The target is the E3 ubiquitin-protein ligase KCMF1 from the melanogaster subgroup.

Target sequence: MVHYRTQETSGSPPMPLRQSGHTSGHCNVRCDGCGNSNMTFYRYKCLRCLDYDLCSVCKEKGVLNGLHLKEHPLQCLMDRDALELHFAGEPIPILCADSFTCPVCGEMGFSLWNLKMHCRDNHTMAHTVVICPVCAAVPLSQPSQIDHITNHLLFSPSH

Starting nanobody (VHH) sequence: QVQLQESGGGLVQAGGSLRLSCAASGGTFSIYTMGWFRQAPGKEREFVAASKASDGSTYYADSVRGRFTISRDNAKNTVYLEMNSLKPEDTAVYYCAAGAKRYSGGSGSVGLGFWGQGTQVTVSS

Predicted starting complex, target first:
């Protein structure tokens, strides 16, 4: 099932499945800082709290409430518009992120491969309860907390 | 922080032309991929065009390719959308957007994205 990109001059969009995973705006998510239910572009998901998200404004302000703490890592998730902007001229990824945050130490900017190696090299014995940033980046996902991120990243069939 | 202000919208006859401008203030313009999106009444917002920060490459939605041209002037912190051969279907609010990828394997800003307020373009038949 190979699909090539020679049809860019046609007005007919050939890709129905590409649109099913990505939406304009972050539907079914509300900012836990200000209550905004119409978040667009970026959503910052806490990788320690089960159900905690911030919009760009609240993330920049450093909002802390509930169980969310300053040191909790945040994963930047992108809506369809952000993906189209950041990946213009490139294939749009299935995952709603352009890089990943380590859920143990909070270091940002990893590719999937580099995140795996970073965790393998630095967090082999970590049992911190976290949310996998890759699972969080699956479109329309509601990821579960896990307690051994290195094993999860290296041995999960979906990663 | 970065603020975007669109201008140049208005009413135009089908087949006509408009030039939209988006002035950026409050930041370093050259690190941003600049883009245009539009939203017609009752429809989802859609991508129109982008100019990438890295090499200035331009990309267009199929519905506007060949009719619209995006350009940028980093010295003026401004991006333009030149719209020709306008159709009633192009009627929408047009939004300027700026996005920057500032990821390193360490510290840095993540997800720096901003929207303008929008400018109305109306194409009459």
């Amino acid at each position: 099932m190979v699909h090539y990109r020679t049809q860019e001059t046609s007005g007919s969009p050939p890709m129905p499945l590409r649109q099913s995973g990505h939406t304009s705006g972050h539907c079914n998510v509300r900012c836990d800082g200000c209550g905004n239910s119409n978040m667009t572009f970026y959503r910052y998901k806490c990788l320690r709290c089960l159900d905690y998200d911030l919009c760009s404004v609240c993330k920049e302000k450093g909002v802390l409430n509930g169980l969310h703490l300053k040191e909790h890592p945040l994963q930047c998730l992108m809506d369809r518009d952000a993906l189209e902007l950041h990946f213009a001229g490139e294939p749009i990824p299935i995952l709603c992120a352009d890089s990943f945050t380590c859920p143990v130490c909070g270091e940002m900017g990893f590719s999937l491969w580099n995140l795996k190696m970073h965790c393998r090299d630095n967090h082999t014995m970590a049992h911190t309860v976290v949310i996998c940033p890759v699972c969080a980046a699956v479109p329309l996902s509601q990821p579960s907390q896990i307690d051994h991120i290195t094993n999860h990243l290296l041995f999960s069939p979906s990663h | 922080q970065v603020q975007l202000q669109e201008s140049g919208g208005g009413l135009v006859q089908a087949g006509g032309s408009l030039r939209l401008s988006c002035a950026a203030s409050g930041g370093t313009f050259s690190i941003y991929t600049m883009g245009w999106f539009r939203q017609a009444p009752g429809k989802e917002r859609e991508f129109v065009a982008a100019s990438k920060a890295s090499d200035g490459s331009t990309y267009y939605a199929d519905s506007v390719r060949g009719r619209f041209t995006i350009s940028r002037d980093n010295a003026k912190n401004t991006v333009y959308l030149e719209m020709n051969s306008l159709k009633p279907e192009d009627t929408a609010v047009y939004y300027c957007a700026a996005g920057a990828k500032r990821y390193s394997g360490g510290s840095g800003s993540v997800g720096l994205g901003f929207w303008g307020q929008g400018t109305q373009v109306t194409v009459s038949s």

All structures and binding outcomes here are computed predictions, not experimental measurements.

## Round 1: A98I/G106I/G113L

In the binder's CDR3, A98 grazes target F41 and L85, G106 shares a backbone hydrogen bond with target M108, and G113 grazes target F41 and Y42. If A98I/G106I/G113L were made, predicted binding would be severely compromised, so the starting design remains the baseline.

L113 lies against both aromatic rings, but I106 lacks the backbone bond and binder W115 loses contact with target D81. Any of the three substitutions could be responsible.

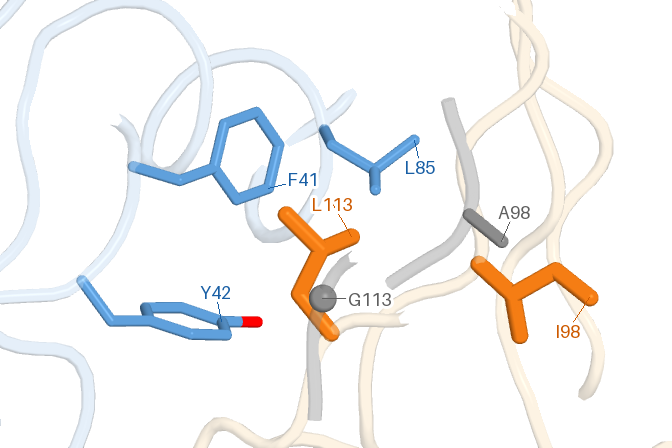
G113L and A98I near target F41, Y42 and L85, with old side chains gray, new ones orange and target residues blue. Only one of the repeated predictions is pictured each time, with dashes for its possible hydrogen bonds; the text follows the consensus of the predictions, so the two can differ.

## Round 2: G113E

Binder G113, at the edge of target F41 and Y42, now changes alone. Following G113E, predicted binding is reduced, and the baseline stands.

The glutamate meets both rings and hydrogen-bonds to target S56, while the pose shifts and binder V110 leaves target M108. Although other contacts appear, making room for this side chain may cost more than they return.

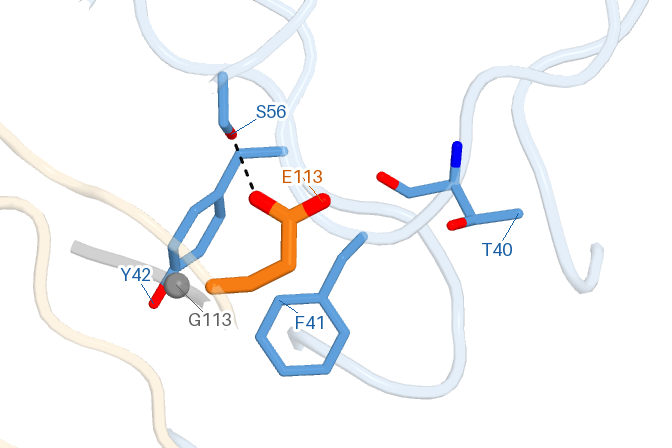
G113E beside target T40, F41, Y42 and S56.

## Round 3: K101L

K101, in CDR3, has no steady contact with the target. In simulations of the complex, the K101L variant is predicted to bind more favorably than the baseline and replaces it.

The leucine settles against target Y42, M78 and H86. As the pose shifts, binder F47 reaches target A88 and binder K52 hydrogen-bonds to the backbone of target H86. A nonpolar side chain probably suits this patch because, unlike lysine, it has no charge to strip of water.

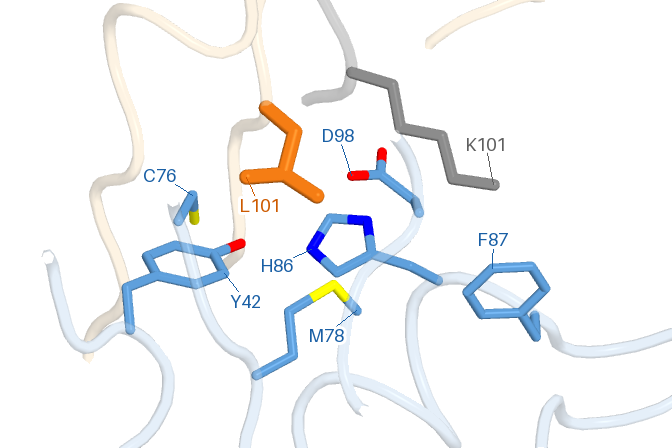
K101L among target Y42, M78, H86 and their neighbors.

## Round 4: Y59K/L101F/G113K

Y59 in CDR2 rests on target A88 and G89. Binder L101 contacts target Y42, M78 and H86, while binder G113 brushes target F41, Y42 and S56. The predicted effect of Y59K/L101F/G113K on binding is strongly unfavorable, and the baseline is kept.

The variant cannot be placed reliably on the target, so there are no contacts to explain the loss.

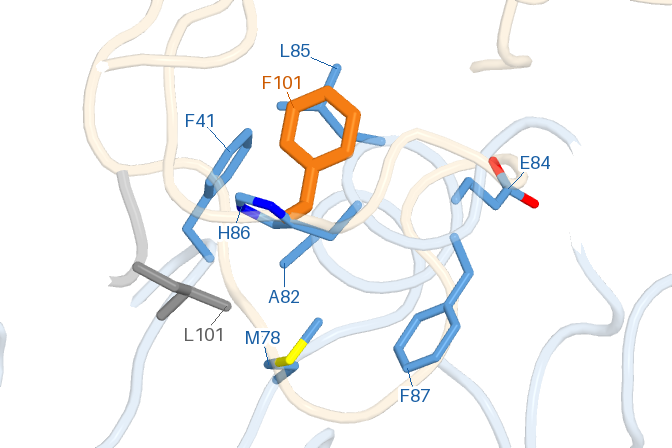
L101F laid onto the baseline pose, near target F41, M78, L85 and H86.

## Round 5: Y59R/S107T/G113A

Binder Y59 and G113 start from the same contacts, and S107 in CDR3 skims target M108. If Y59R/S107T/G113A were made, binding would be expected to be much weaker, so none is carried forward.

R59 keeps target A88 but not G89, and A113 presses on target F41 and Y42. Binder F47, K52 and A97 lose contacts. Every side chain tried at 113 accompanies a loss, suggesting a preference for glycine, although only G113E tests this alone.

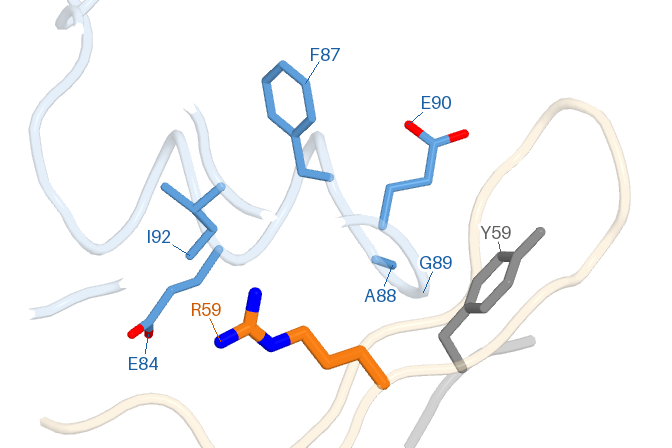
Y59R near target E84, A88, G89 and E90.

## Round 6: L112Y

L112 in CDR3 lies against target S56 and E60. Following L112Y, predicted binding is sharply reduced, and leucine stays.

No reliable pose emerges. A larger, rigid ring may fit poorly beside this target helix, but that is conjecture.

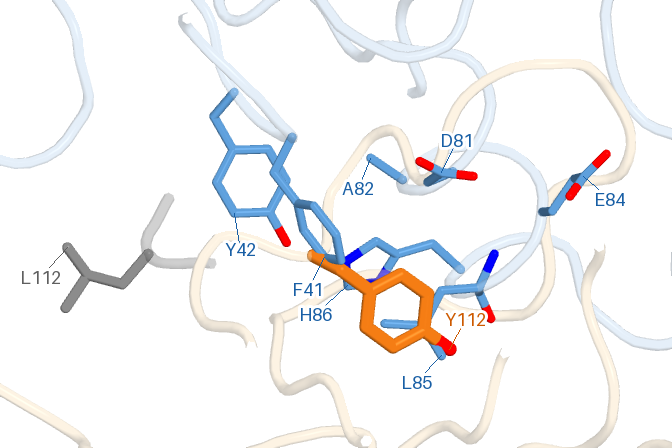
L112Y laid onto the baseline pose, with target F41, Y42, L85 and H86.

## Round 7: T33S/G99I/S104T

T33 in CDR1 rests on target L85. In CDR3, G99 only grazes target F41, Y42, L85 and H86, and binder S104 has no steady partner. In simulations, the T33S/G99I/S104T variant is predicted to bind far more favorably and becomes the baseline.

I99 sits firmly against the residues that glycine grazed, while S33 eases away from target L85 and T104 remains free. Binder W115 gains target T40, though binder A100, V110 and L112 lose contacts. Filling a largely hydrophobic hollow is a plausible reason for the gain, but the three contributions cannot be separated.

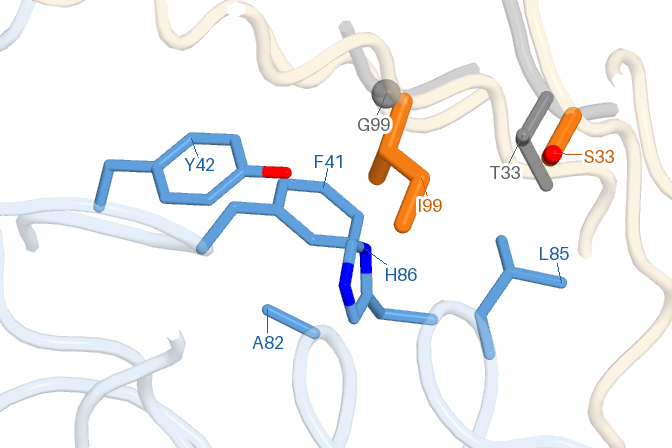
G99I and T33S with target F41, Y42, A82, L85 and H86.

## Round 8: I99H/A100L/L112F

Binder I99 occupies that hollow, A100 brushes target Y42, and binder L112 now only brushes target Y42 and S56. For I99H/A100L/L112F, the computed verdict on binding is strongly unfavorable, and the baseline holds.

H99 hydrogen-bonds to target Y42 and H86 but gives up F41, which binder A97 also loses as the pose shifts. F112 meets target E60, and L100 remains peripheral. Polar bonds may be a poor exchange for nonpolar burial, though an aromatic ring at 112 is also suspect after round 6.

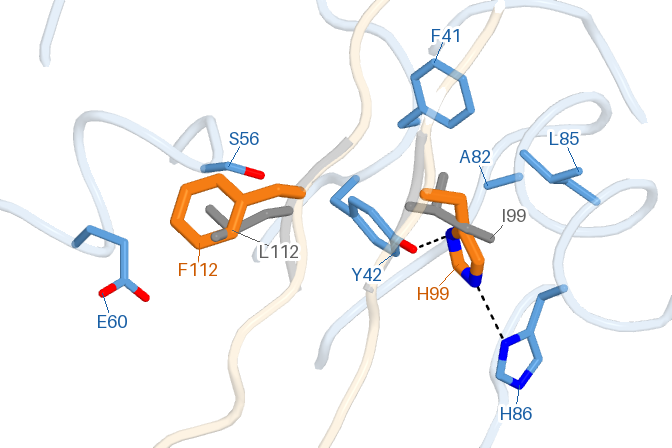
I99H and L112F with target F41, Y42, E60, L85 and H86.

## Round 9: A97E

A97, at the base of CDR3, sits against target F41. If A97E were made, predicted binding would be badly compromised, so alanine is retained.

The variant has no dependable pose to inspect. A long, charged side chain is presumably hard to bury against phenylalanine.

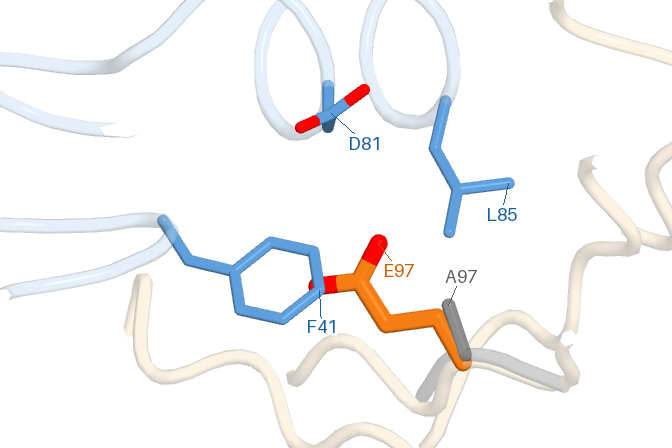
A97E laid onto the baseline pose, near target F41, D81 and L85.

## Round 10: A50M

A50 in CDR2 makes light contact with target L85 and A88. Following A50M, modelled binding is greatly reduced, and the baseline is unchanged.

Methionine reaches target L85 and H86, but in a different binding pose. The original arrangement probably lacks room for it.

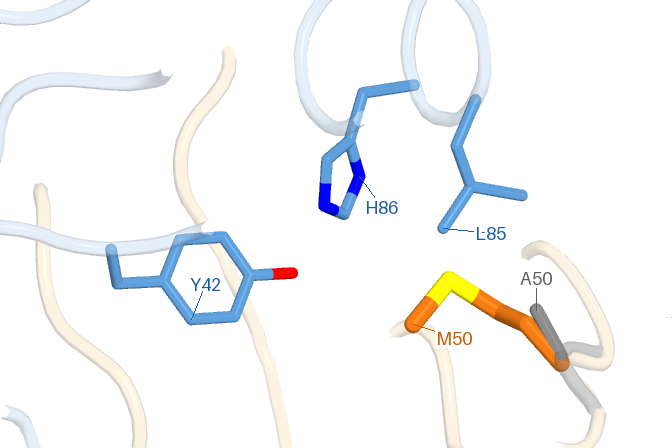
A50M with target Y42, L85 and H86, the old binder laid onto the new pose.

## Round 11: G108A/S109G/G111D

In CDR3, G108 skims target M108, which binder S109 contacts more fully. The backbone of S109 hydrogen-bonds to target K59, and that of binder G111 to target Y44 and S56. In simulations, the G108A/S109G/G111D variant is predicted to bind about as favorably as the baseline and is not adopted.

The backbone bonds survive a shift in pose, and A108 grazes target K59. D111 adds contact with target Y42 and C76 but approaches target D98, so charge repulsion may offset the extra packing.

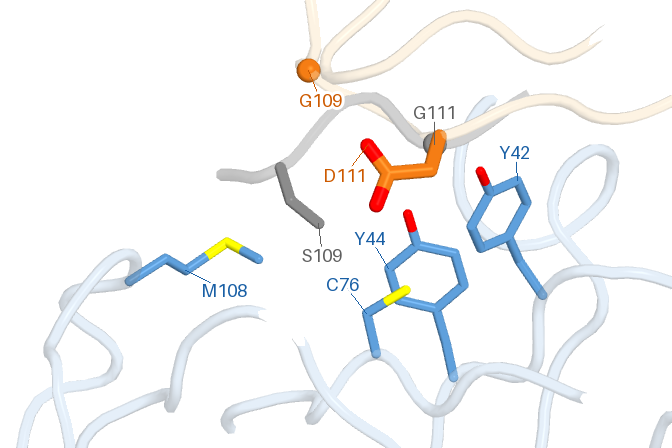
G111D and S109G with target Y42, Y44, C76 and M108.

## Round 12: Y59F

Binder Y59 lies over target A88 and G89. The predicted effect of Y59F on binding is roughly neutral, and tyrosine stays.

Phenylalanine keeps the same contacts, suggesting that the ring supplies them and the hydroxyl is dispensable.

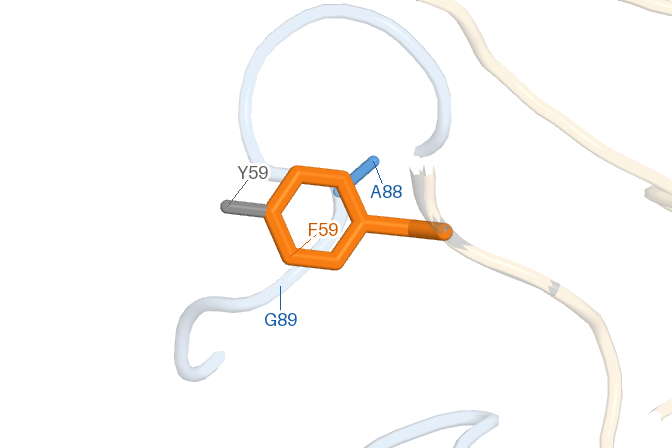
Y59F with target A88 and G89, the old binder laid onto the new pose.

## Round 13: Y103L

Y103 in CDR3 hydrogen-bonds to target S99. If Y103L were made, modelled binding would be almost untouched, so the baseline stands.

Leucine finds no steady partner. The lost bond seems to be worth little, perhaps because water can replace it.

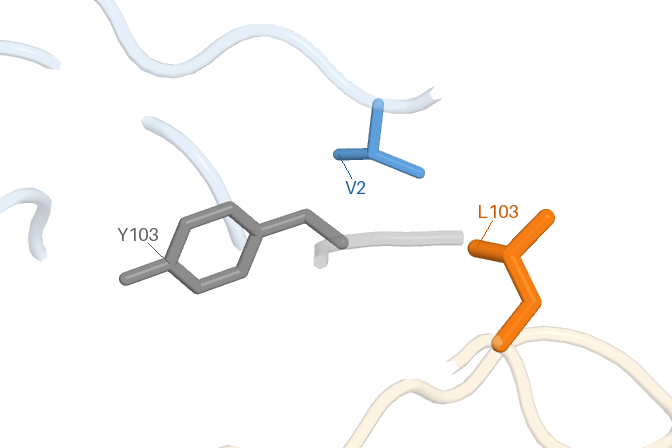
Y103L with target V2, the old binder laid onto the new pose.

## Round 14: S109R

Binder S109 touches target M108 and bonds through its backbone to target K59. Following S109R, predicted binding is essentially unaltered, and serine is kept.

In a shifted pose, arginine forms a salt bridge with target D98 and a hydrogen bond with target S99. These appear to replace the old contacts at similar value.

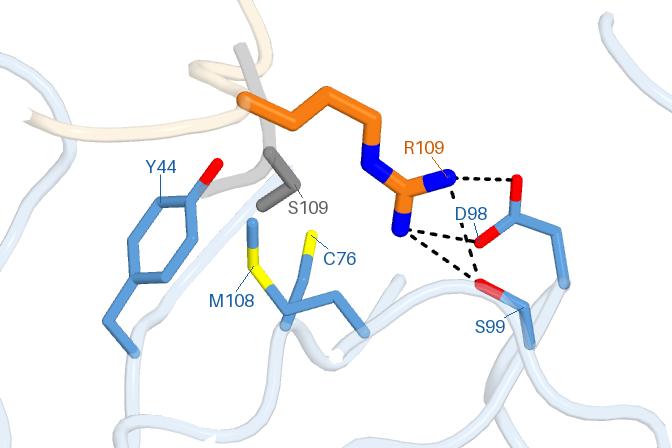
S109R near target Y44, D98, S99 and M108.

## Round 15: G111A

The backbone of binder G111 hydrogen-bonds to target Y44 and S56. In simulations, the G111A variant is predicted to bind more favorably and becomes the baseline.

A111 nestles against target Y42 and Y44, keeping the bond to S56. The pose shifts, and binder S109 gains hydrogen bonds to target Y44 and K59. The methyl group probably adds packing without the charge that aspartate brings in round 11.

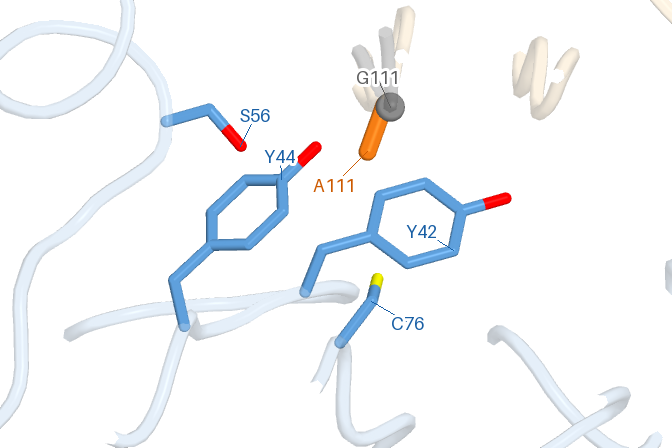
G111A with target Y42, Y44, S56 and C76.

## Round 16: A100W

Binder A100 makes only glancing contact with target Y42. For A100W, the computed verdict on binding is about neutral, and alanine remains.

Tryptophan also just grazes that tyrosine, so its bulk likely points away from the target. Elsewhere, binder S109 gains target M108 while binder Y103 loses target G109.

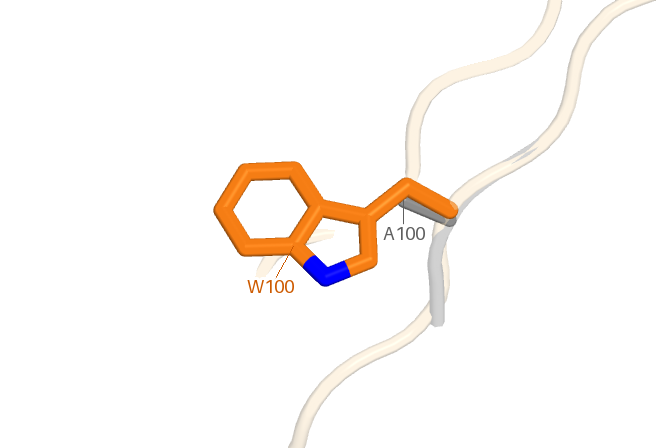
A100W, with no target residue near enough to be drawn.

## Round 17: G35S

G35 in CDR1 lightly touches target L85. If G35S were made, predicted binding would be severely compromised, so glycine is retained.

Serine brushes target L85 and A88 in a different pose. These faint contacts do not explain the loss, though the original pose may leave no space for a side chain.

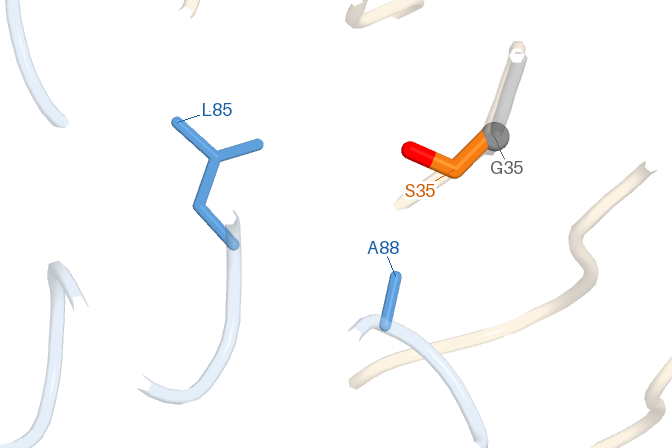
G35S with target L85 and A88, the old binder laid onto the new pose.

## What this target wants

The best design carries T33S/G99I/K101L/S104T/G111A. It is predicted to bind far better than the start, with a confidently modelled interface.

Final sequence: QVQLQESGGGLVQAGGSLRLSCAASGGTFSIYSMGWFRQAPGKEREFVAASKASDGSTYYADSVRGRFTISRDNAKNTVYLEMNSLKPEDTAVYYCAAIALRYTGGSGSVALGFWGQGTQVTVSS

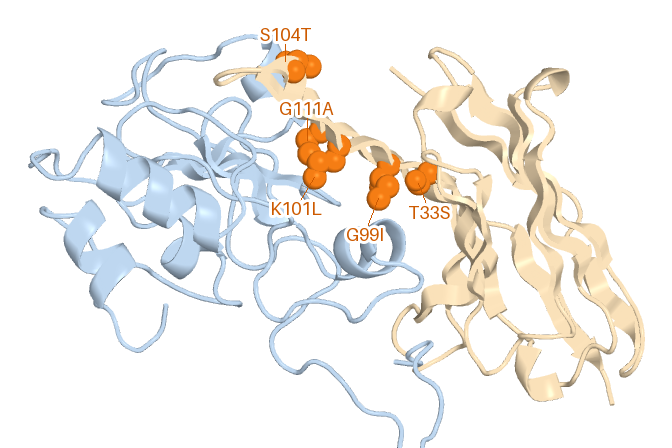
The final complex, with the target pale blue, the binder pale orange and side chains that differ from the start as orange spheres.

The predictions favor nonpolar side chains of the right size over target F41, Y42, Y44, L85 and H86. In CDR3, that means isoleucine at 99, leucine at 101 and alanine at 97 and 111. Of the adopted substitutions, only K101L and G111A are tested alone.

Around this core, binder F37, F47 and W115 cover the target helix bearing D81, E84 and L85, and an aromatic ring at binder position 59 covers target A88 and G89. Binder E44 forms salt bridges with target R18 and R80, while binder K52 and G106 hydrogen-bond to the target backbone. Binder positions 100, 103 and 109 tolerate the single substitutions tried, without gain.

The predictions disfavor enlarging binder G35, A50 or G113, placing a negative charge at 97, and putting an aromatic ring at 112. A new hydrogen bond or salt bridge is no guarantee of better predicted binding, so each should be weighed against the contacts it displaces.